Designing a minibinder against HisH

The target is the imidazole glycerol phosphate synthase subunit HisH from Bacillus cereus.

Target sequence: MIAIIDYGMGNIRSVEQALKYIGAEYIVTSNKKEILRSDGVILPGVGAFPKAMDVLEERDLVCVLKEVCDIGKPLLGICLGMQLLFERSEELKDCSGLGLLPGEIRKLKVSYKIPHMGWNELRKEREFPLWNGLVDGSFVYYVHSYYADCPDEIVCGVSDYGMQVPGFVAKGNVFGAQFHPEKSGEIGMQILKNFQGVVEAWKSSQLSI

Starting binder sequence: QEEKIELTEEELEKYMKAFDKVIEAMYEEKLVKEFLGKDGRPNYKAPHRLGKRLIEEDGDEEVTPEGFKRFLRYLKQ

Predicted structure:
Amino acid sequence: MIAIIDYGMGNIRSVEQALKYIGAEYIVTSNKKEILRSDGVILPGVGAFPKAMDVLEERDLVCVLKEVCDIGKPLLGICLGMQLLFERSEELKDCSGLGLLPGEIRKLKVSYKIPHMGWNELRKEREFPLWNGLVDGSFVYYVHSYYADCPDEIVCGVSDYGMQVPGFVAKGNVFGAQFHPEKSGEIGMQILKNFQGVVEAWKSSQLSI
Amino acid sequence: QEEKIELTEEELEKYMKAFDKVIEAMYEEKLVKEFLGKDGRPNYKAPHRLGKRLIEEDGDEEVTPEGFKRFLRYLKQ
């Protein structure tokens, strides 16, 4: 079962519909016990990084998300949710993030229009489970003004937008997509199916005794 | 496209919300596979048709079918 964290930042309805479409069992929740009982977690979001962190702290979700990471439960951050996984952001003000991934969130420094909005090719940098069944250069839907300035070791996929934009990141059980799989058609459905596969593998490993 | 599409921040915000509703409708009508053409590139035929219908049914004066079409062209460039 996948827990979609509803902390009131943005419309999660497309994420629910995507999980329903692929046949994944899910719950929409902000309850600590329900999150910890789940087999995997999706942190979605749109909007400003500092406001999102304020809401996560206000709802006591920061410690829950750190516990999810510590116990090895699969965690996927989508768009703003990916950015929150990092150590800090410069959006609006210098703001601490969840600190689950190394690096910081910076404004795109390109001659192209900001936000980076529309479909772009996602190129493979490193193999990881979310690439299963995808071809290099698959199109995904972006809408963001900030990017992850992070170590190459966690970058699994990139897009070119006047600079190299990390589209896929991963470290251990923590995954991030800067684009929106739930808005990326069949490619996005396959990405979410791959995350479901990671969740099922983790669940099976927890049943061994 | 020959002509560059420019949209204000206000227009982008409005039509992004309309696009989200179109995404929801594409799931409900089982059309998510039609987002991508045979060449793997975005195909806006179904999103455009659904967007026009939803905007006309909603009656919201802030968004129009013509504006939504411009937004989809903006995404394509």
């Amino acid at each position: 079962m996948i827990a979609i964290i509803d902390y009131g930042m943005g419309n999660i309805r497309s994420v629910e519909q995507a999980l329903k479409y692929i046949g994944a069992e899910y719950i929409v929740t902000s309850n600590k016990k329900e999150i910890l009982r789940s087999d995997g977690v999706i942190l979605p979001g749109v909007g400003a990084f500092p406001k999102a962190m304020d809401v996560l702290e206000e709802r006591d979700l920061v410690c829950v998300l750190k516990e999810v990471c510590d116990i090895g439960k699969p965690l996927l951050g989508i768009c703003l949710g990916m950015q929150l996984l990092f150590e800090r952001s410069e959006e609006l003000k210098d703001c601490s993030g969840l600190g689950l991934l190394p690096g910081e969130i910076r404004k795109l420094k390109v001659s192209y229009k900001i936000p980076h909005m529309g479909w772009n090719e996602l190129r493979k940098e490193r193999e990881f489970p979310l690439w299963n069944g995808l071809v290099d250069g698959s199109f995904v839907y972006y809408v963001h003004s900030y990017y992850a300035d992070c170590p190459d070791e966690i970058v699994c996929g990139v897009s070119d937008y006047g600079m190299q934009v990390p589209g896929f990141v991963a470290k251990g059980n923590v995954f991030g997509a800067q684009f929106h799989p739930e808005k990326s058609g069949e490619i996005g459905m396959q990405i979410l199916k791959n995350f479901q596969g990671v969740v099922e593998a983790w669940k099976s490993s927890q049943l061994s005794i | 496209q020959e002509e560059k599409i420019e949209l204000t921040e206000e227009e982008l915000e409005k039509y992004m919300k309309a696009f989200d509703k179109v995404i929801e409708a594409m799931y409900e009508e089982k059309l998510v596979k039609e987002f991508l053409g045979k060449d793997g590139r975005p195909n806006y035929k179904a999103p455009h048709r659904l967007g026009k219908r939803l905007i006309e049914e909603d009656g919201d004066e802030e968004v129009t079918p013509e504006g939504f079409k411009r937004f989809l062209r903006y995404l394509k460039q």

All structures and effects on binding described here are computed predictions, not measurements.

The first mutant, F19M/F35Y/Y74V, is predicted to diminish binding relative to the starting design, which remains the parent. Met19 loses the contact that Phe19 makes with target Tyr141, and the short Val74 hardly reaches target Met117. Tyr35 keeps the contacts of Phe35, so thinner hydrophobic packing at the other sites is the likelier cause.

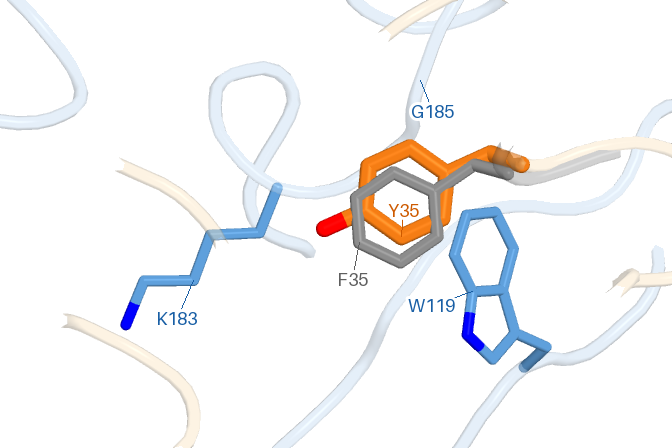
F35Y beside target Trp119, Lys183 and Gly185, with the old side chain gray, the new one orange and target residues blue. Each close-up shows one of several predicted models, with close polar atoms joined by dashes; the description keeps to bonds found in a majority of the models.

M16E/F35Q is also expected to hurt. Binder Met16 lies against target Met117 and Val143, whereas Glu16 hydrogen-bonds to target Tyr141, and binder Phe71 and Tyr74 lose Met117 too. Gln35 retains the old contacts, which suggests that the difficulty is a charge in a hydrophobic patch.

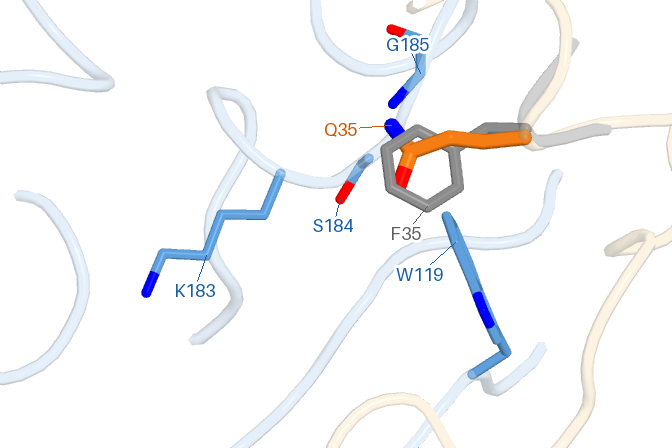
F35Q near target Trp119, Lys183, Ser184 and Gly185.

F35Q/Y44F/E62L is predicted to be advantageous and becomes the parent. Gln35 touches target Gly185 but leaves Trp119, Phe44 packs against that tryptophan where Tyr44 hydrogen-bonded to it, and position 62 has no lasting target contact before or after. These changes do not clearly explain the gain.

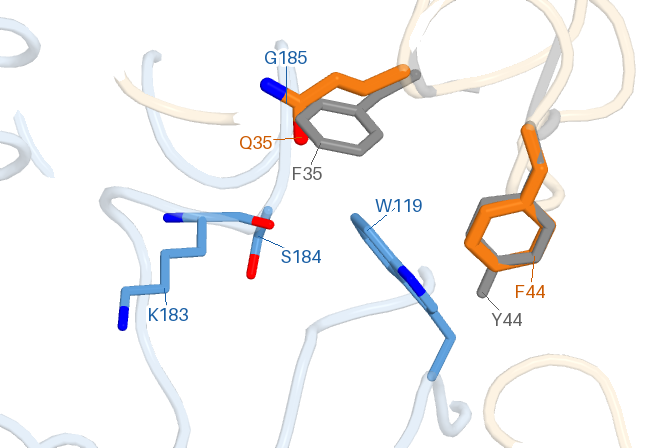
F35Q and Y44F with target Trp119 and Gly185.

Q35L/L36Y is predicted to be severely damaging. Leu35 lets go of target Gly185, while Tyr36 keeps target Trp119 and trades Ile187 for Gly185 and a hydrogen bond to the Lys183 backbone. The whole binder shifts, and its Leu12 and Met16 leave target Met117, a loss that may outweigh the new bond.

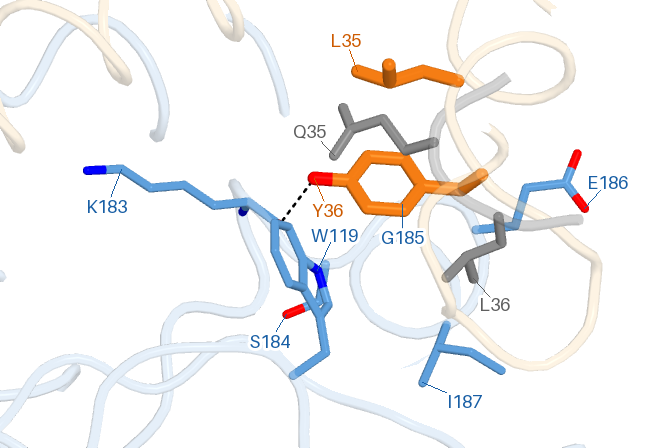
Q35L and L36Y beside target Trp119 and Lys183 through Ile187.

D20Q/E24H is expected to hurt greatly. In the parent, Asp20 forms a salt bridge with target Lys183, and Glu24 hydrogen-bonds to target Asn11 while lying against Arg13 and Gln17. The mutant cannot be placed reliably on the target, plausibly because one or both acids are needed to complement this basic surface.

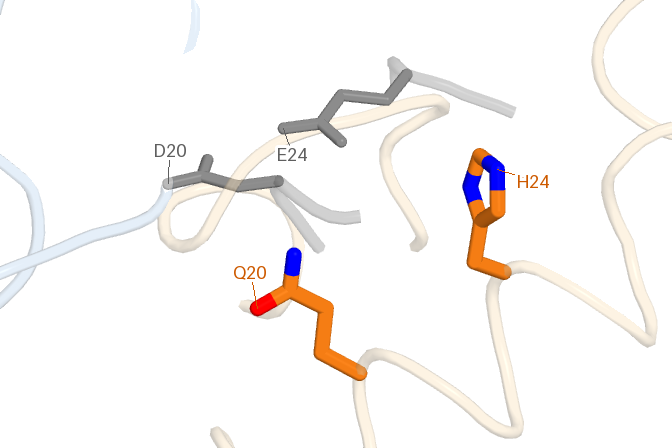
D20Q and E24H, with the old binder laid onto the new pose.

L36Y/P47M is predicted to boost binding and is carried forward. Tyr36 keeps the leucine's contacts with target Trp119 and Ile187, adds Phe139, Ser184 and Gly185, and hydrogen-bonds to the backbones of Phe139 and Ser184. Met47 reaches target Trp119, with which the proline had no stable contact. A ring tipped with a hydroxyl suits a site mixing hydrophobic side chains with exposed backbone, and flexible methionine can fit against an indole, so either substitution may contribute.

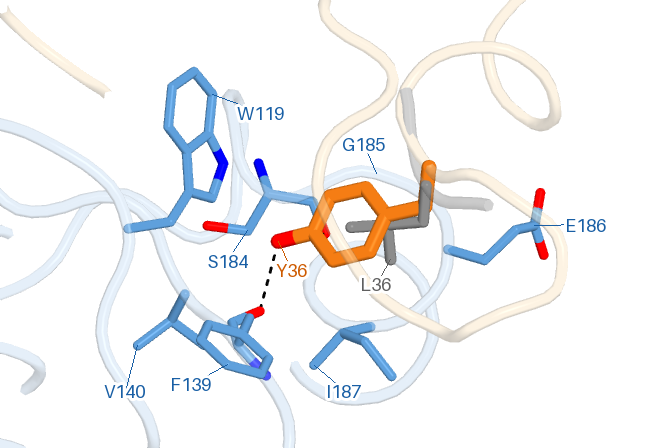
L36Y among target Trp119, Phe139, Ser184, Gly185 and Ile187.

D20Y/G40L is predicted to diminish binding sharply, and no dependable bound arrangement emerges. Tyrosine cannot replace the salt bridge from binder Asp20 to target Lys183. Binder Gly40, which only grazes target Phe139, lies in a loop that may lack room for leucine. Either change could be responsible.

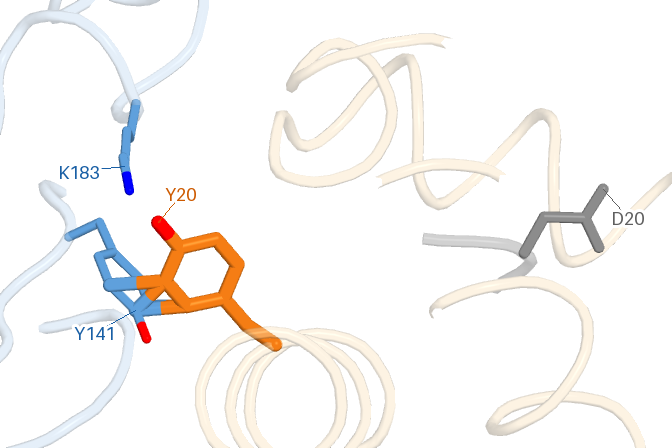
D20Y near target Tyr141 and Lys183, with the old binder laid onto the new pose.

K33S/F44Y/G67N is predicted to be damaging. Ser33 still meets target Glu186, Tyr44 still rests on target Trp119, and position 67 stays out of the interface, so the contacts leave the loss unexplained.

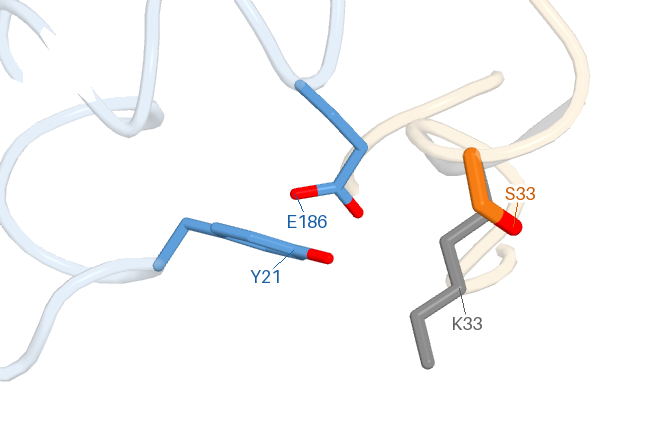
K33S beside target Tyr21 and Glu186.

Q35L/F44Y is expected to help slightly and becomes the parent. Leu35 gives up the glutamine's hydrogen bond to the target Gly185 backbone, and Tyr44 stays on target Trp119. The neighboring binder loop changes partners: Tyr36 bonds to the backbone of target Lys183 instead of Phe139 and Ser184, and binder Asp39 pairs backbone to backbone with Phe139. This may account for the small gain. Leu35 and Tyr36, unfavorable together earlier, are now accepted alongside Tyr44 and Met47, showing how much the surrounding sequence can matter.

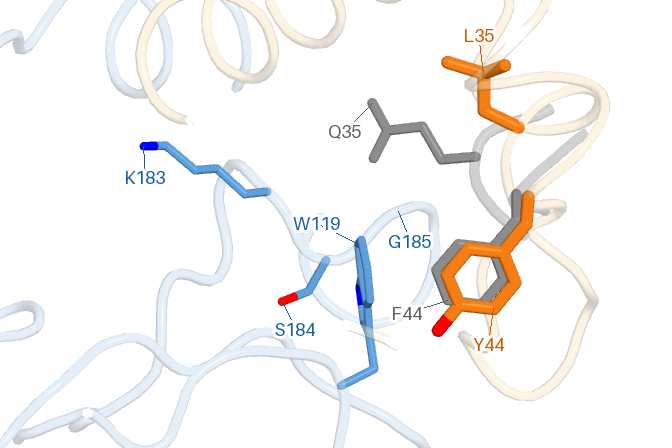
Q35L and F44Y with target Trp119, Lys183 and Gly185.

K4Y/K38I is predicted to be tolerated but brings no gain, so the parent stands. Tyr4 only brushes target Lys113, and Ile38 is as marginal to target Ile187 as the lysine was. Both loop positions appear peripheral.

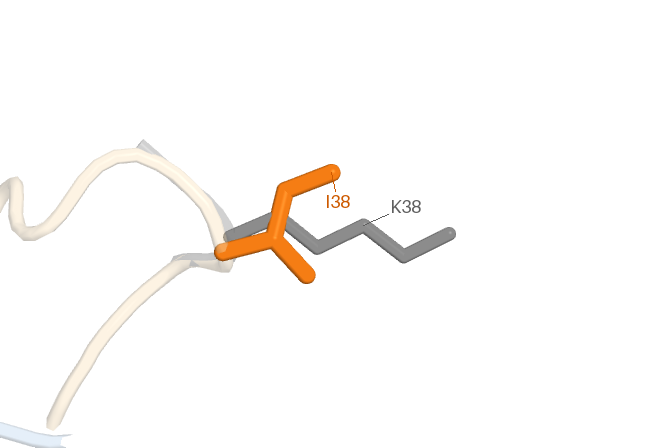
K38I on the binder.

Y36T/Y74W is expected to hurt slightly. Thr36 keeps target Gly185 but loses Trp119, Ser184 and the bond to the Lys183 backbone. Trp74 retains target Lys113 and adds Met117, although binder Leu12 loses that methionine. The larger ring at 74 apparently does not make up for the shorter side chain at 36.

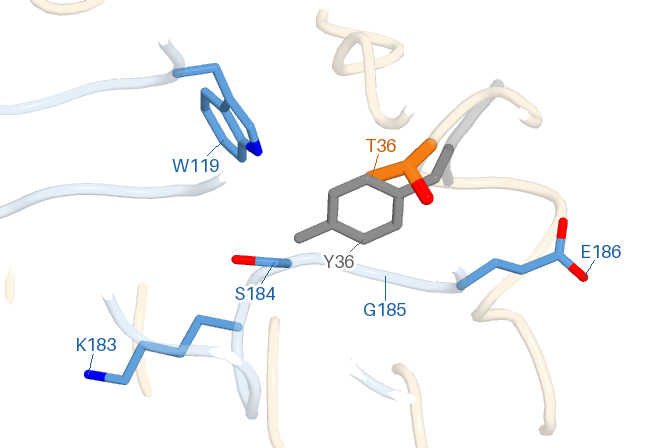
Y36T near target Trp119, Lys183, Ser184 and Gly185.

With L75M/Q77D, predicted binding is about unchanged and the parent is kept. Met75 preserves the leucine's packing against target Met117, Gly118 and Trp119 and adds Tyr141, while position 77 still scarcely reaches target Lys113. Either hydrophobic side chain seems adequate at 75.

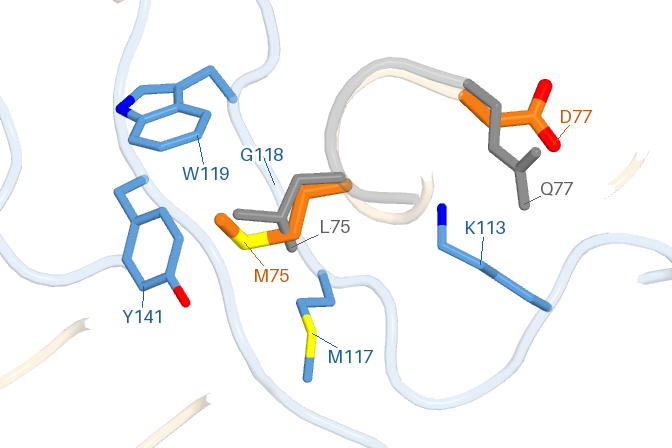
L75M and Q77D with target Lys113, Met117, Trp119 and Tyr141.

K4Q/K33Y is likewise predicted to be neutral and is not adopted. Position 4 remains free of the target. Tyr33 lies against target Glu186, as the lysine did, and adds a hydrogen bond, which may be worth little if it merely replaces one to water.

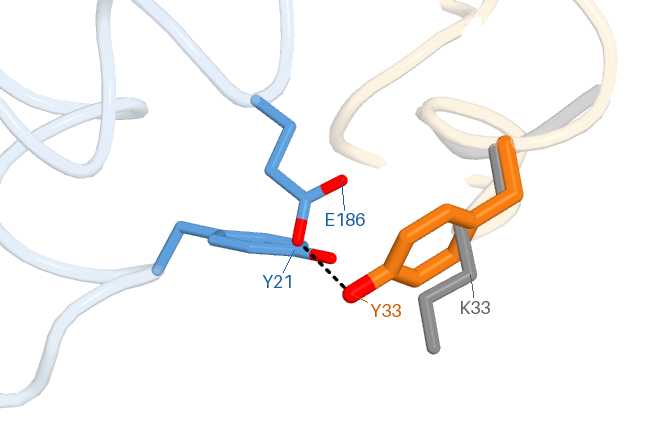
K33Y beside target Tyr21 and Glu186.

V32F/Y44E is predicted to diminish binding. Phe32 adds target Met189 to the valine's contacts with Tyr21, Gly185 and Glu186, but Glu44 leaves target Trp119 and binder Lys33 loses Glu186. Removing an aromatic partner from the tryptophan is a plausible cause.

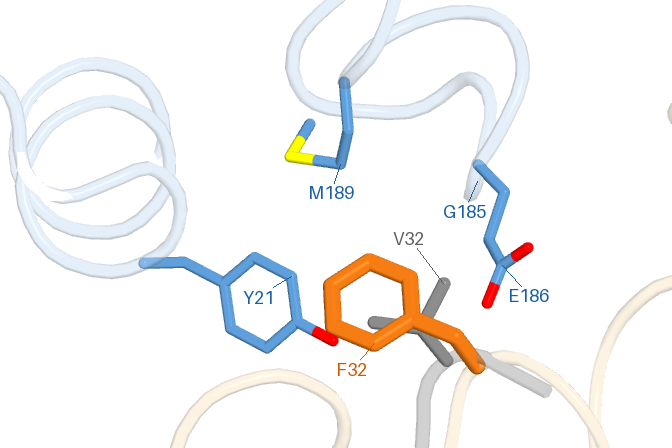
V32F among target Tyr21, Gly185, Glu186 and Met189.

E6H/F19M/V32Y is predicted to be tolerated, without displacing the parent. Position 6 has no persistent contact either way, and Met19 only skims target Trp119 and Tyr141, where Phe19 was well seated. Tyr32 exchanges target Gly185 for Met189, and binder Tyr74 regains target Met117. Gains and losses may cancel, and position 32 evidently has room for a ring.

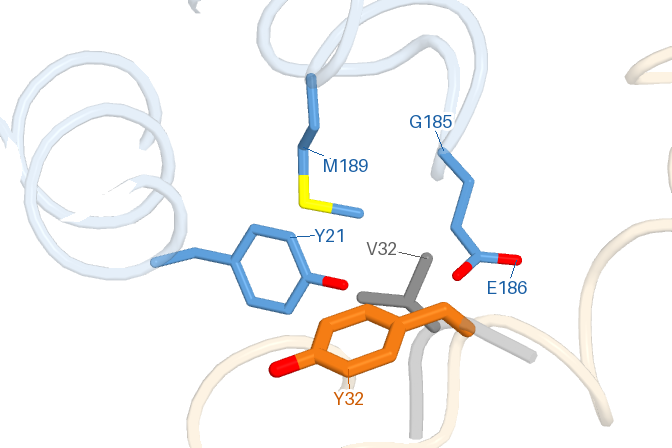
V32Y among target Tyr21, Gly185, Glu186 and Met189.

G40N/Y44V is expected to hurt. Unlike the glycine, Asn40 hydrogen-bonds to the backbones of target Phe139, Ser184 and Glu186 and sits against Ile187, but Val44 falls short of target Trp119. Together with the Glu44 mutant, this suggests that the ring at 44 matters, although neither mutant isolates it.

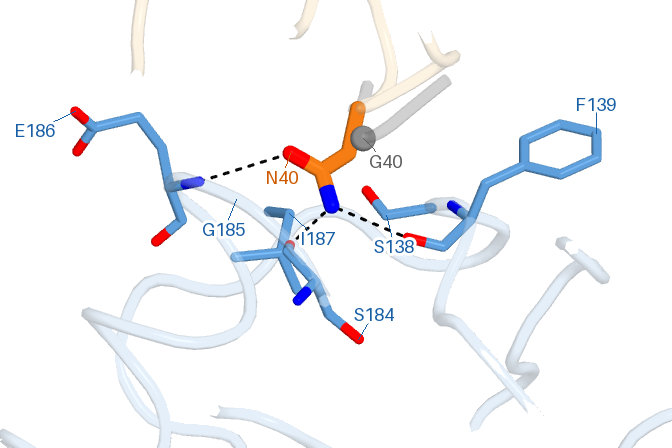
G40N near target Phe139, Ser184, Glu186 and Ile187.

D39M/G40L is predicted to be highly damaging, leaving the binder with no reliable placement. The parent's Asp39 bonds to target Phe139 through its backbone, which methionine could also do, so a disturbed loop shape is a reasonable suspicion. Both mutants carrying Leu40 fare very poorly, though each has another substitution.

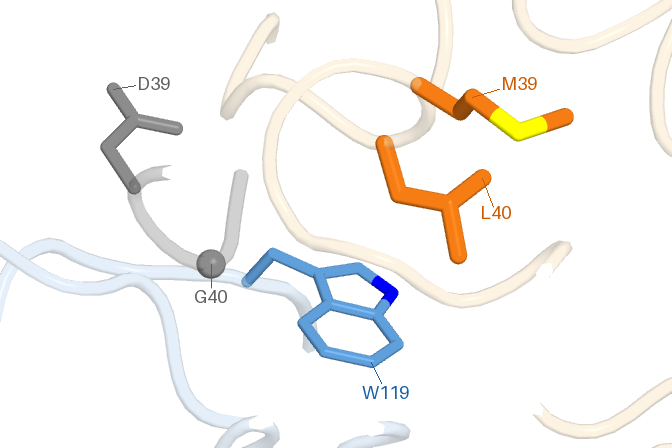
D39M and G40L near target Trp119, with the old binder laid onto the new pose.

R53K/E56L is expected to make little difference, and the parent is retained. Neither position, in the binder's third helix, engages the target steadily before or after substitution.

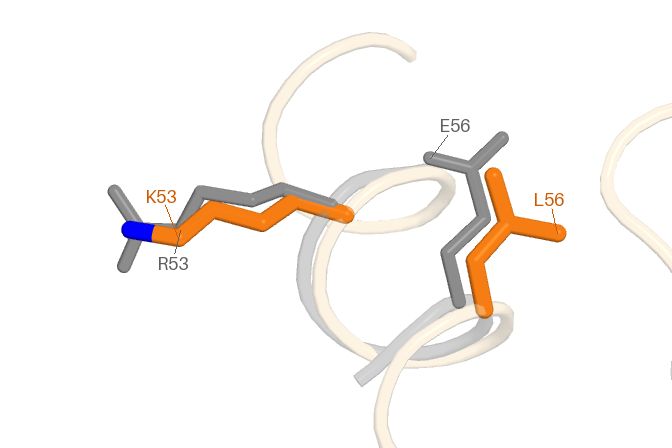
R53K and E56L on the binder.

M16L/Y27N/Y36N is predicted to diminish binding greatly. Leu16 has only a tenuous hold on target Met117. Asn27 loses the tyrosine's packing against target Ala18, Tyr21 and Met189, and Asn36 loses target Trp119 and Ser184. Both asparagines hydrogen-bond to the target backbone, Asn27 at Ser14 and Glu182 and Asn36 at Glu186, but these bonds seem unable to replace the lost hydrophobic surface.

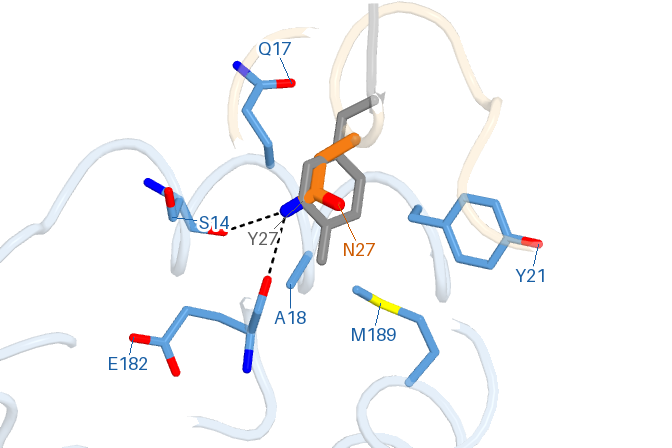
Y27N among target Ser14, Gln17, Ala18, Tyr21, Glu182 and Met189.

The best design is the parent established by Q35L/F44Y. It differs from the start by F35L/L36Y/P47M/E62L, position 44 having returned to tyrosine. Its interface is modelled with confidence, and it is predicted to bind far better than the starting design.

Final binder sequence: QEEKIELTEEELEKYMKAFDKVIEAMYEEKLVKELYGKDGRPNYKAMHRLGKRLIEEDGDELVTPEGFKRFLRYLKQ

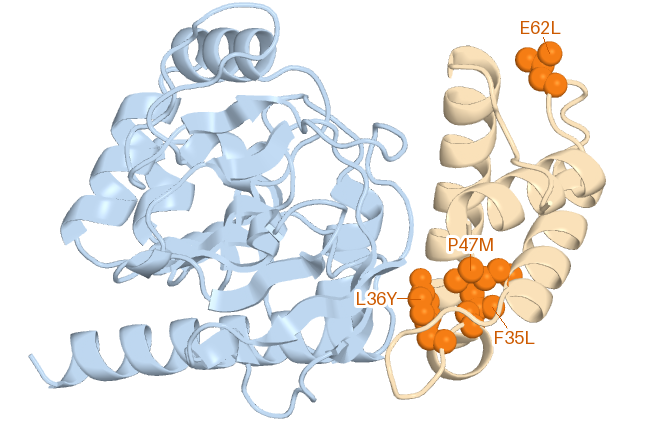
The final complex, with the target pale blue, the binder pale orange and side chains that differ from the start as orange spheres.

The predictions favor a binder that covers target Met117, Trp119 and Tyr141 with hydrophobic side chains. Binder Leu12, Met16, Phe71 and leucine or methionine at 75 gather around Met117, and binder Phe19 spans Trp119 and Tyr141. The tryptophan is further enclosed by binder Pro42, Met47, an aromatic ring at 44 and Tyr36, which also bonds to the target backbone. Along the binder's first helix, the favored pattern is acids at 20 and 24, facing target Lys183 and Arg13, and tyrosine at 27 against target Ala18, Tyr21 and Met189.

Binder positions 32 and 33 can accept tyrosine, and peripheral positions such as 4, 38, 53 and 56 offer latitude but no evident gain. Because substitutions come in groups, the cautions are inferences: avoid a charge at 16, removal of the acids at 20 and 24, small or acidic replacements for the rings at 27, 36 and 44, and a bulky residue in place of Gly40. On this target, new hydrogen bonds are generally not predicted to repay the loss of hydrophobic packing.